User: The target is a DUF6455 domain-containing protein from Rhodobacterales, possibly just one domain of it: MSGALNRMMSDFRRRQRVRHAMFDHLGIDITDEQAPAHFDELRDTLVACNRCNCTDTCARWIAQGHPGTPHFCRARTAFQKLELASAARPRLREAAE

The starting nanobody, numbered sequentially along its chain, is: EVQLVESGGGLVQAGDSLRLSCTASGRTSGIRASAWFRQAPGKEREFVSVIIWLIDTTDYADSVRGRFSISADSAKNTVYLQMNSLKPEDTAVYYCAVLLPRNLQGVNDPDLYDHWGQGTQVTVSS

In silico complex, binder last:
Amino acid sequence: MSGALNRMMSDFRRRQRVRHAMFDHLGIDITDEQAPAHFDELRDTLVACNRCNCTDTCARWIAQGHPGTPHFCRARTAFQKLELASAARPRLREAAE
Amino acid sequence: EVQLVESGGGLVQAGDSLRLSCTASGRTSGIRASAWFRQAPGKEREFVSVIIWLIDTTDYADSVRGRFSISADSAKNTVYLQMNSLKPEDTAVYYCAVLLPRNLQGVNDPDLYDHWGQGTQVTVSS
């Protein structure tokens, strides 16, 4: 009984770890202060990655160092918007200038 | 600052195995990926292997795939490279390097890495 539940929870946790690794891969850094403005994109990545059947292929994409997201990524637009939001954000110390 | 120390290199014969270690110290909490590169005399530094810590996912250069294995021990801040079935063409200085957050695309590109170990010599005789 607990084996099937443990496998389902492990699969969920792995999918979310790969989602966070994709954030690292793309340089996405959305602070808690910024998160409300980007809630739809954050939720879209959460939902799409939780439903993803290509999690291991995505993990290999990251480890292979390819630019961007895999072509099969259903959250590609959401990741792109988050990437742009992170690139446009002034660095805290330098933004004060 | 992150400091990296490699160990485990040496002189071996073709077919032998070696295990390299790379221990990180200092500001290690930000490390997202660890990699091994190597540089043979007269050649450019080339990618050997990488591990992405969060997802425990690895990749290898085609020349070592199936013979080398990268692994990590987060409790010791240490990454290992197990090198089996060594060939003379594996002779090189082996370097470990780490990536911190901020756009990790190209983890197999040495120009991406800012933090490097001193290198350890591996020599494989025929």
């Amino acid at each position: 009984m607990s084996g099937a539940l443990n496998r389902m929870m492990s699969d969920f946790r792995r999918r979310q770890r790969v989602r966070h690794a994709m954030f690292d891969h793309l340089g996405i850094d959305i602070t808690d202060e910024q998160a409300p403005a980007h809630f739809d994109e954050l939720r879209d990545t959460l939902v799409a990655c939780n439903r993803c059947n290509c999690t291991d292929t995505c993990a290999r994409w990251i480890a292979q160092g390819h630019p961007g997201t895999p072509h099969f990524c259903r959250a590609r637009t959401a990741f792109q918007k988050l990437e742009l939001a992170s690139a446009a954000r002034p660095r805290l110390r330098e933004a004060a200038e | 600052e992150v400091q990296l120390v490699e160990s485990g290199g040496g002189l071996v014969q073709a077919g032998d195995s070696l295990r390299l270690s790379c221990t990180a110290s200092g500001r290690t909490s930000g490390i997202r990926a660890s990699a091994w590169f190597r540089q043979a005399p007269g050649k450019e530094r080339e990618f050997v292997s990488v591990i992405i810590w969060l997802i425990d996912t690895t990749d290898y250069a085609d020349s070592v795939r199936g013979r080398f294995s990268i692994s990590a021990d987060s409790a010791k801040n240490t990454v290992y490279l197990q090198m089996n079935s060594l060939k003379p063409e594996d002779t090189a200085v082996y370097y470990c390097a780490v990536l911190l957050p901020r756009n990790l695309q190209g983890v197999n590109d040495p120009d991406l890495y800012d933090h490097w170990g001193q290198g350890t010599q591996v020599t494989v005789s025929s």

Where does it sit?

Model: On a mostly helical surface spanning target Arg14 to Gly27 and Ala59 to Gly68, which it meets with all three CDR loops. Every structure and binding change here is a computational prediction, not an observation.

User: Does Asn103→Arg with Gly106→Asp undermine the parent sequence, our best design so far?

Model: Yes, predicted binding falls sharply. In CDR3, Asn103 only grazes the target, while Gly106 hydrogen-bonds backbone to backbone with target Gly65. That close approach may leave no room for aspartate, but the candidate has no reliable pose, and either mutation could be responsible.

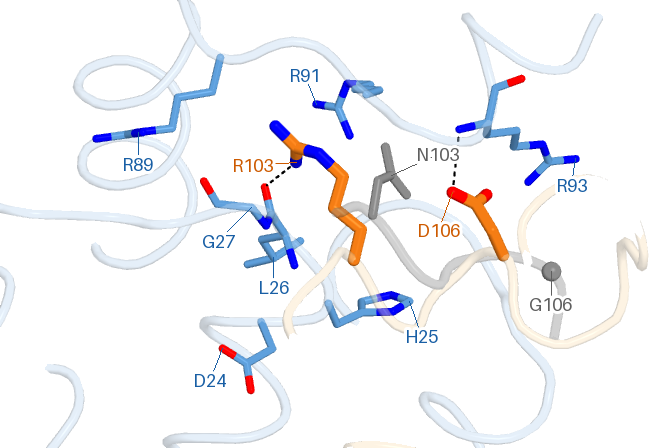
Asn103→Arg and Gly106→Asp with target Asp24 to Gly27, showing old side chains in gray, new ones in orange and target residues in blue. Dashes in these pictures mark polar contacts in a single prediction; the text goes by what most predictions agree on, which may be fewer bonds.

User: Does Val107→Glu weaken or strengthen the grip?

Model: It greatly weakens the predicted grip, leaving no dependable pose. This CDR3 valine rests on target Ala63, whose methyl group offers nothing to offset a partly buried charge.

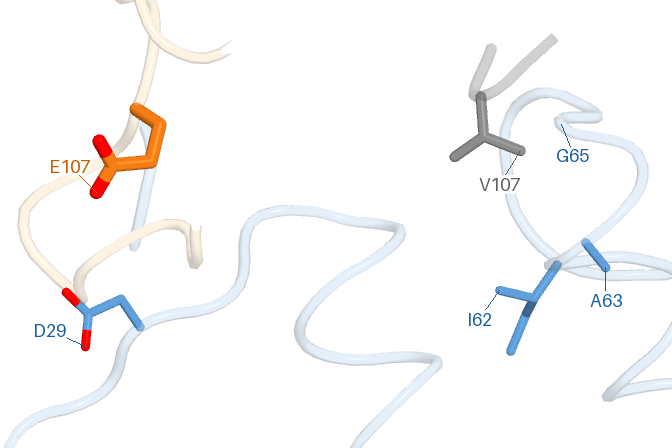
Val107→Glu overlaid on the parent's pose, with target Ile62, Ala63 and Gly65.

User: True or false: Arg32→Lys strengthens binding.

Model: True, predicted binding improves, and this becomes the parent sequence. Both residues reach from CDR1 to pack against target Asp24 and form a salt bridge with it. The positive charge is preserved, but the contacts don't explain lysine's advantage.

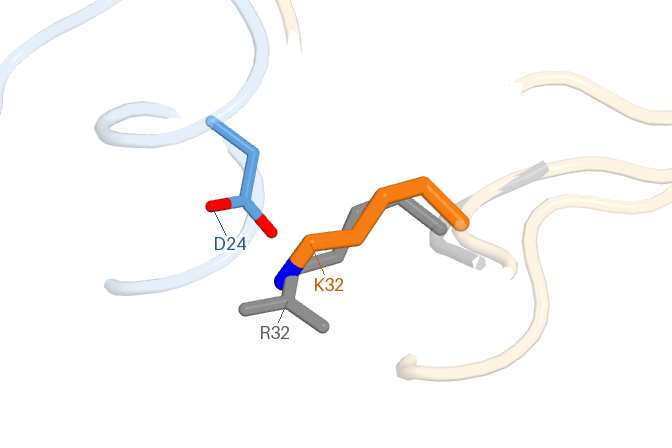
Arg32→Lys with target Asp24.

User: Does Leu100→Phe with Gln105→Pro undermine the parent?

Model: Yes, severely, in the prediction, and no trustworthy pose emerges. Both lie in CDR3. Leu100 has no steady target contact, but Gln105 packs on target His25 and Pro67 and hydrogen-bonds to the backbone of His25 and Gly68. Proline cannot donate hydrogen bonds, making it the likelier cause.

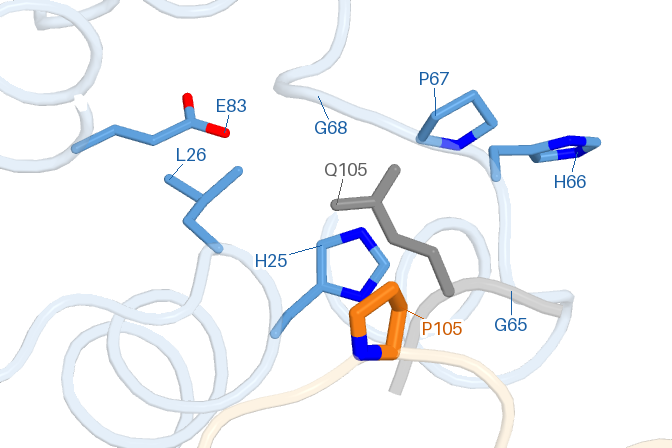
Gln105→Pro with target His25, Pro67 and Gly68.

User: Is the grip weaker or stronger with Gln105→Pro and Val107→Ile?

Model: Much weaker, as modelled, again without a reliable pose. Isoleucine keeps the hydrocarbon character that valine presents to target Ala63, so suspicion falls on the proline shared with the previous candidate.

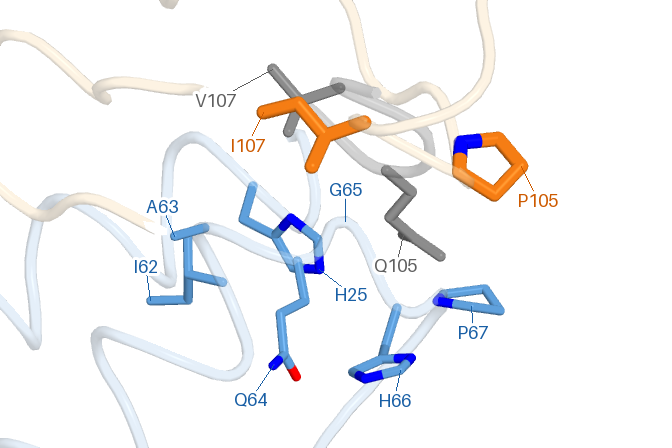
Gln105→Pro and Val107→Ile with target His25, Ala63 and Pro67.

User: True or false: Lys32→Arg with Leu54→Ile strengthens binding.

Model: False; predicted binding weakens. Arginine keeps the salt bridge to target Asp24 but reverses an earlier gain. In CDR2, Ile54 still packs on target His20 and Ala21, trading packing on Arg17 for a backbone hydrogen bond. Binder Ile52 gains contact with target Ile62, while binder Leu104 loses its backbone bond to target His25. The reversion alone might explain the decline.

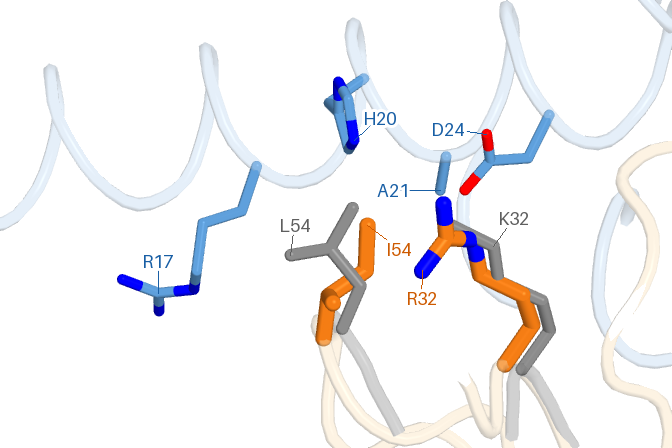
Leu54→Ile and Lys32→Arg with target Arg17, His20, Ala21 and Asp24.

User: Does Val107→Ile with Leu112→Arg undermine the parent?

Model: No, it keeps pace in the prediction, and the parent is retained. Residue 107's packing shifts from target Ala63 to Gly65, and binder Ile52 picks up target Ile62. Position 112, in CDR3, has no steady contact either way. Isoleucine seems tolerable at 107, further implicating proline in the earlier pairing.

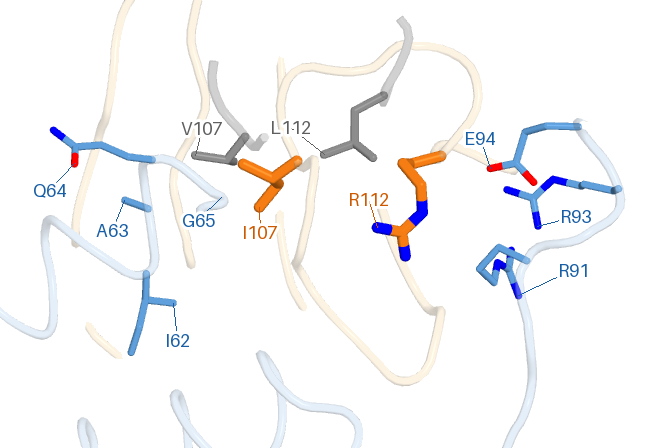
Val107→Ile and Leu112→Arg with target Ile62 to Gly65, Arg91, Arg93 and Glu94.

User: What do Leu54→Val and Asp59→Thr do to the grip?

Model: They are predicted to weaken it greatly. Leu54 covers target Arg17, His20 and Ala21, whereas the shorter valine reaches only Ala21. Thr59, also in CDR2, keeps aspartate's packing on target Ala63 and Gln64 and adds a hydrogen bond to Ala63's backbone. Lost leucine packing is the plausible cost, though the mutations aren't separated.

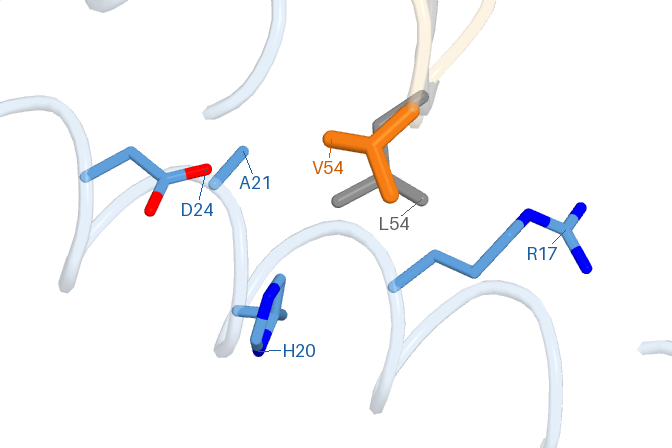
Leu54→Val with target Arg17, His20, Ala21 and Asp24.

User: True or false: Leu54→Phe with Leu104→Ser strengthens binding.

Model: False; computed binding is far weaker, with no dependable pose. Phenylalanine may be too bulky against the target helix around His20. In CDR3, serine lacks the hydrocarbon that Leu104 lays on target Asp24 and His25. Either could matter.

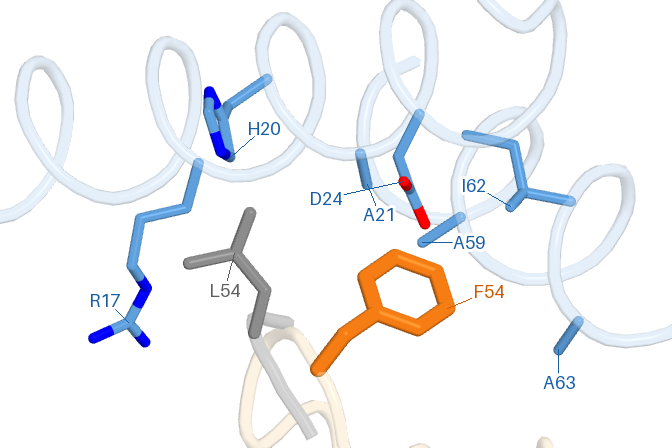
Leu54→Phe with target Arg17, His20 and Ala21.

User: Does Leu54→Met with Ile55→Glu undermine the parent?

Model: Yes, heavily, and the model finds no convincing pose. Ile55, in CDR2, nestles among target Arg17, Val18, Ala21, Ala59 and Ile62, with a backbone hydrogen bond to Arg14. Despite the arginines, this largely nonpolar patch probably disfavors glutamate. Methionine's share is unknown.

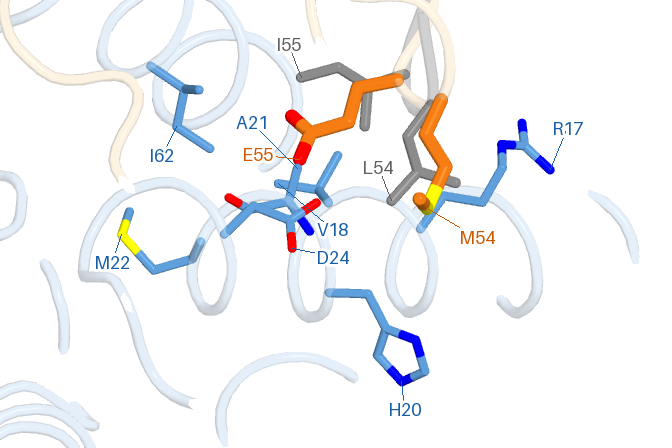
Ile55→Glu and Leu54→Met overlaid on the parent's pose, with target Arg17, Val18, Ala21 and Ile62.

User: Do Ile55→Tyr and Gln105→Trp loosen or tighten the grip?

Model: They loosen the predicted grip drastically, leaving the pose uncertain. Aromatic rings may crowd Ile55's patch around target Val18, or displace Gln105's hydrogen bonds to the target backbone.

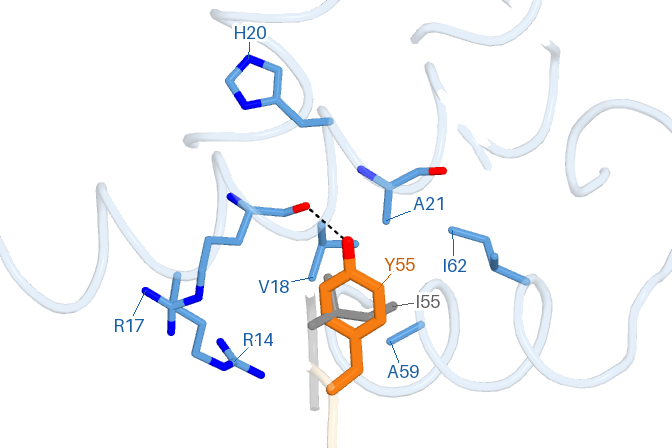
Ile55→Tyr with target Arg17, Val18, Ala21, Ala59 and Ile62.

User: True or false: Val50→Ile with Leu104→Thr strengthens binding.

Model: False; modelled binding gets weaker. Position 50, in CDR2, only brushes target Ala63 either way. Thr104 hydrogen-bonds to target His25, but leucine's packing on Asp24 and His25 and the backbone-to-backbone bond disappear. The new bond apparently doesn't repay those losses.

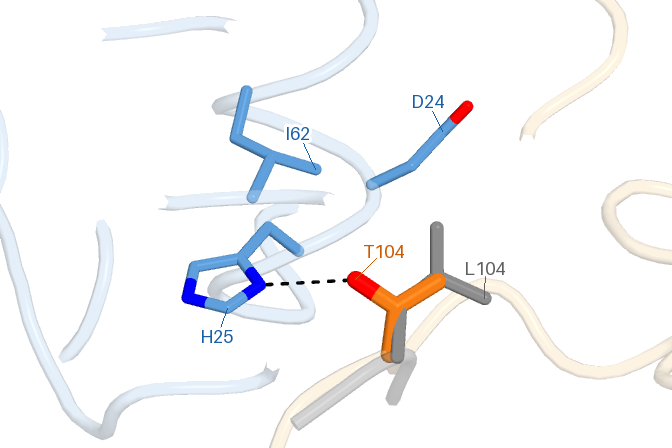
Leu104→Thr with target Asp24, His25 and Ile62.

User: Does Thr57→Ser with Gly106→Leu undermine the parent?

Model: Yes, predicted binding drops steeply, without a reliable pose. Serine removes a methyl group where CDR2 rests on target Ala59, and leucine adds bulk where CDR3 meets target Gly65. Both candidates replacing Gly106 fare poorly, suggesting a need for glycine's compactness or flexibility, though neither isolates it.

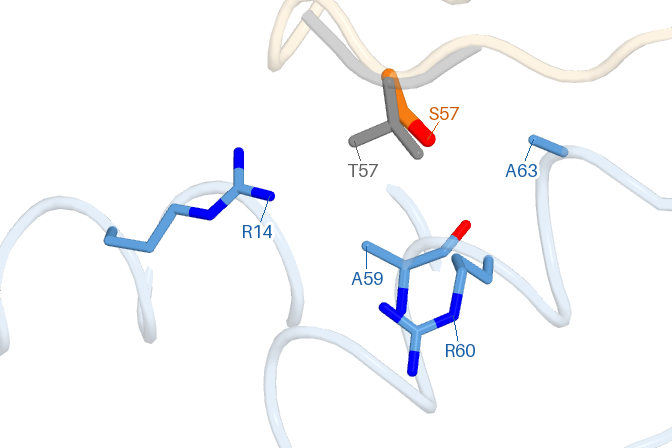
Thr57→Ser overlaid on the parent's pose, with target Ala59, Arg60 and Ala63.

User: Is the grip weaker or stronger with Ile55→Met and Leu104→Val?

Model: It is expected to be far weaker, and no credible pose appears. Both remain hydrophobic, so shape probably matters: methionine lacks isoleucine's branch, and valine may fall short of target Asp24 and His25.

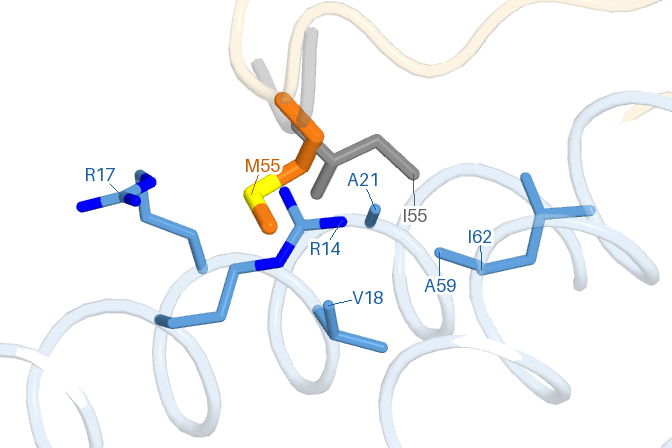
Ile55→Met overlaid on the parent's pose, with target Val18, Ala21, Ala59 and Ile62.

User: True or false: Thr58→Ala with Pro110→Arg strengthens binding.

Model: True, predicted binding improves, and both mutations enter the parent sequence. Position 58, in CDR2, just skims target Ala63 before and after, and 110, in CDR3, makes no steady contact. The contacts don't explain the gain; replacing proline might let the loop settle differently.

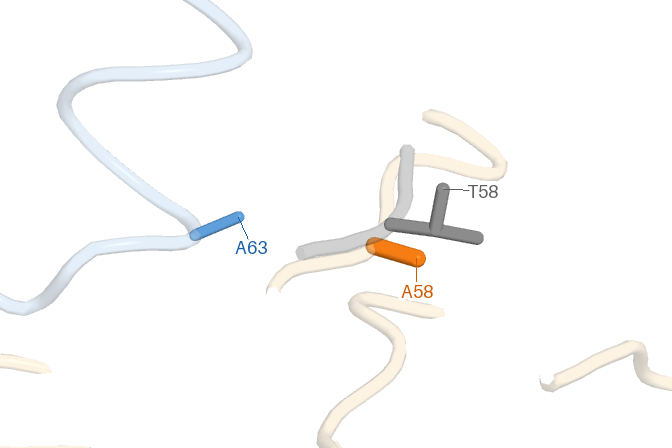
Thr58→Ala with target Ala63.

User: Does Asp109→Arg with Leu112→Arg undermine the parent?

Model: No, it builds on it, with better predicted binding, and both are carried forward. Neither CDR3 position steadily touches the target, before or after. Added positive charge could act at a distance, but that is conjecture. Arg112 brought no net gain alongside Ile107 earlier, and neither arginine is tested alone.

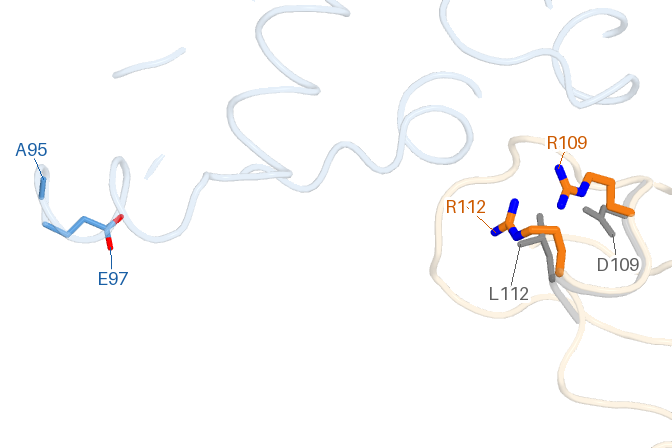
Leu112→Arg and Asp109→Arg with target Ala95 and Glu97.

User: On this parent, do Gln105→Pro and Val107→Ile weaken or strengthen the grip?

Model: They weaken the predicted grip greatly, and this time a pose suggests why. Pro105 still packs on target His25, but the Pro67 contact and hydrogen bonds to His25 and Gly68 vanish. Binder Leu104 also loses its backbone bond to target His25, and binder Ile55 its packing on target Ile62. Residue 107 touches the target only lightly either way, so proline probably does the damage.

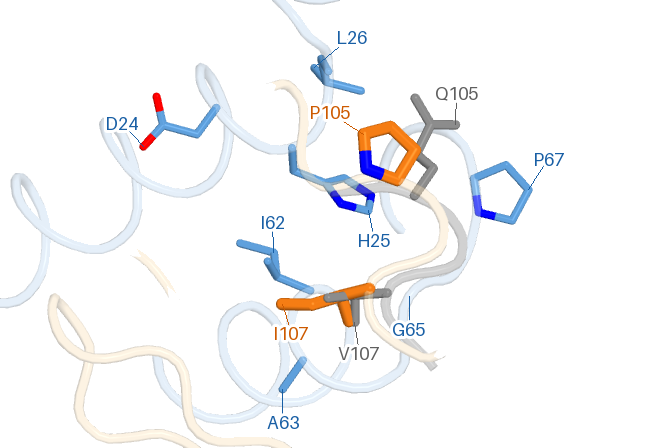
Gln105→Pro and Val107→Ile with target His25, Ile62, Ala63, Gly65 and Pro67.

User: Which design is best overall?

Model: The one carrying Arg32→Lys, Thr58→Ala, Asp109→Arg, Pro110→Arg and Leu112→Arg. It has a confidently modelled interface and far better predicted binding than the start: EVQLVESGGGLVQAGDSLRLSCTASGRTSGIKASAWFRQAPGKEREFVSVIIWLIDTADYADSVRGRFSISADSAKNTVYLQMNSLKPEDTAVYYCAVLLPRNLQGVNRRDRYDHWGQGTQVTVSS

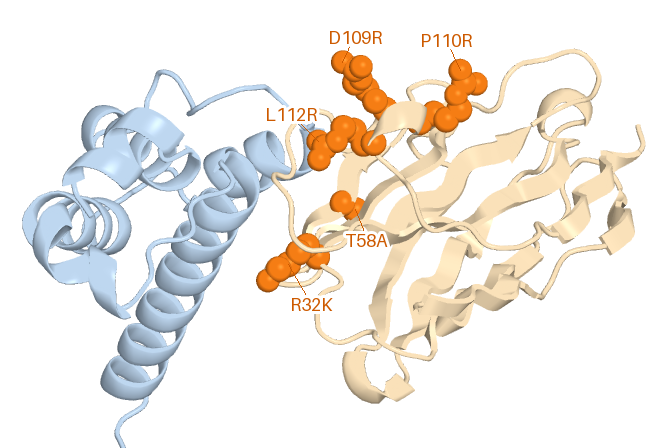
The final complex, with the target pale blue, the binder pale orange and side chains differing from the start as orange spheres.

User: What does this target want from a binder?

Model: The predictions favor a positive side chain at binder position 32, preferably lysine, facing target Asp24. In CDR2 they favor branched hydrophobics, Leu54 and Ile55, against the target's Arg17 to Ala21 helix, with Ile52, Thr57 and Asp59 covering its Ala59 to Gln64 stretch. In CDR3 they favor Leu104 packing on target Asp24 and His25, Gln105 hydrogen-bonding to the target backbone, and Gly106 close against target Gly65.

They disfavor glutamate at 107 and, with less certainty because the mutations come paired, proline at 105, shorter side chains at 54 or 104, and replacing Ile55 or Gly106. The predicted gains come from preserving that core, switching to lysine at 32, and changing peripheral positions, mostly to arginine in CDR3, for reasons the contacts leave open.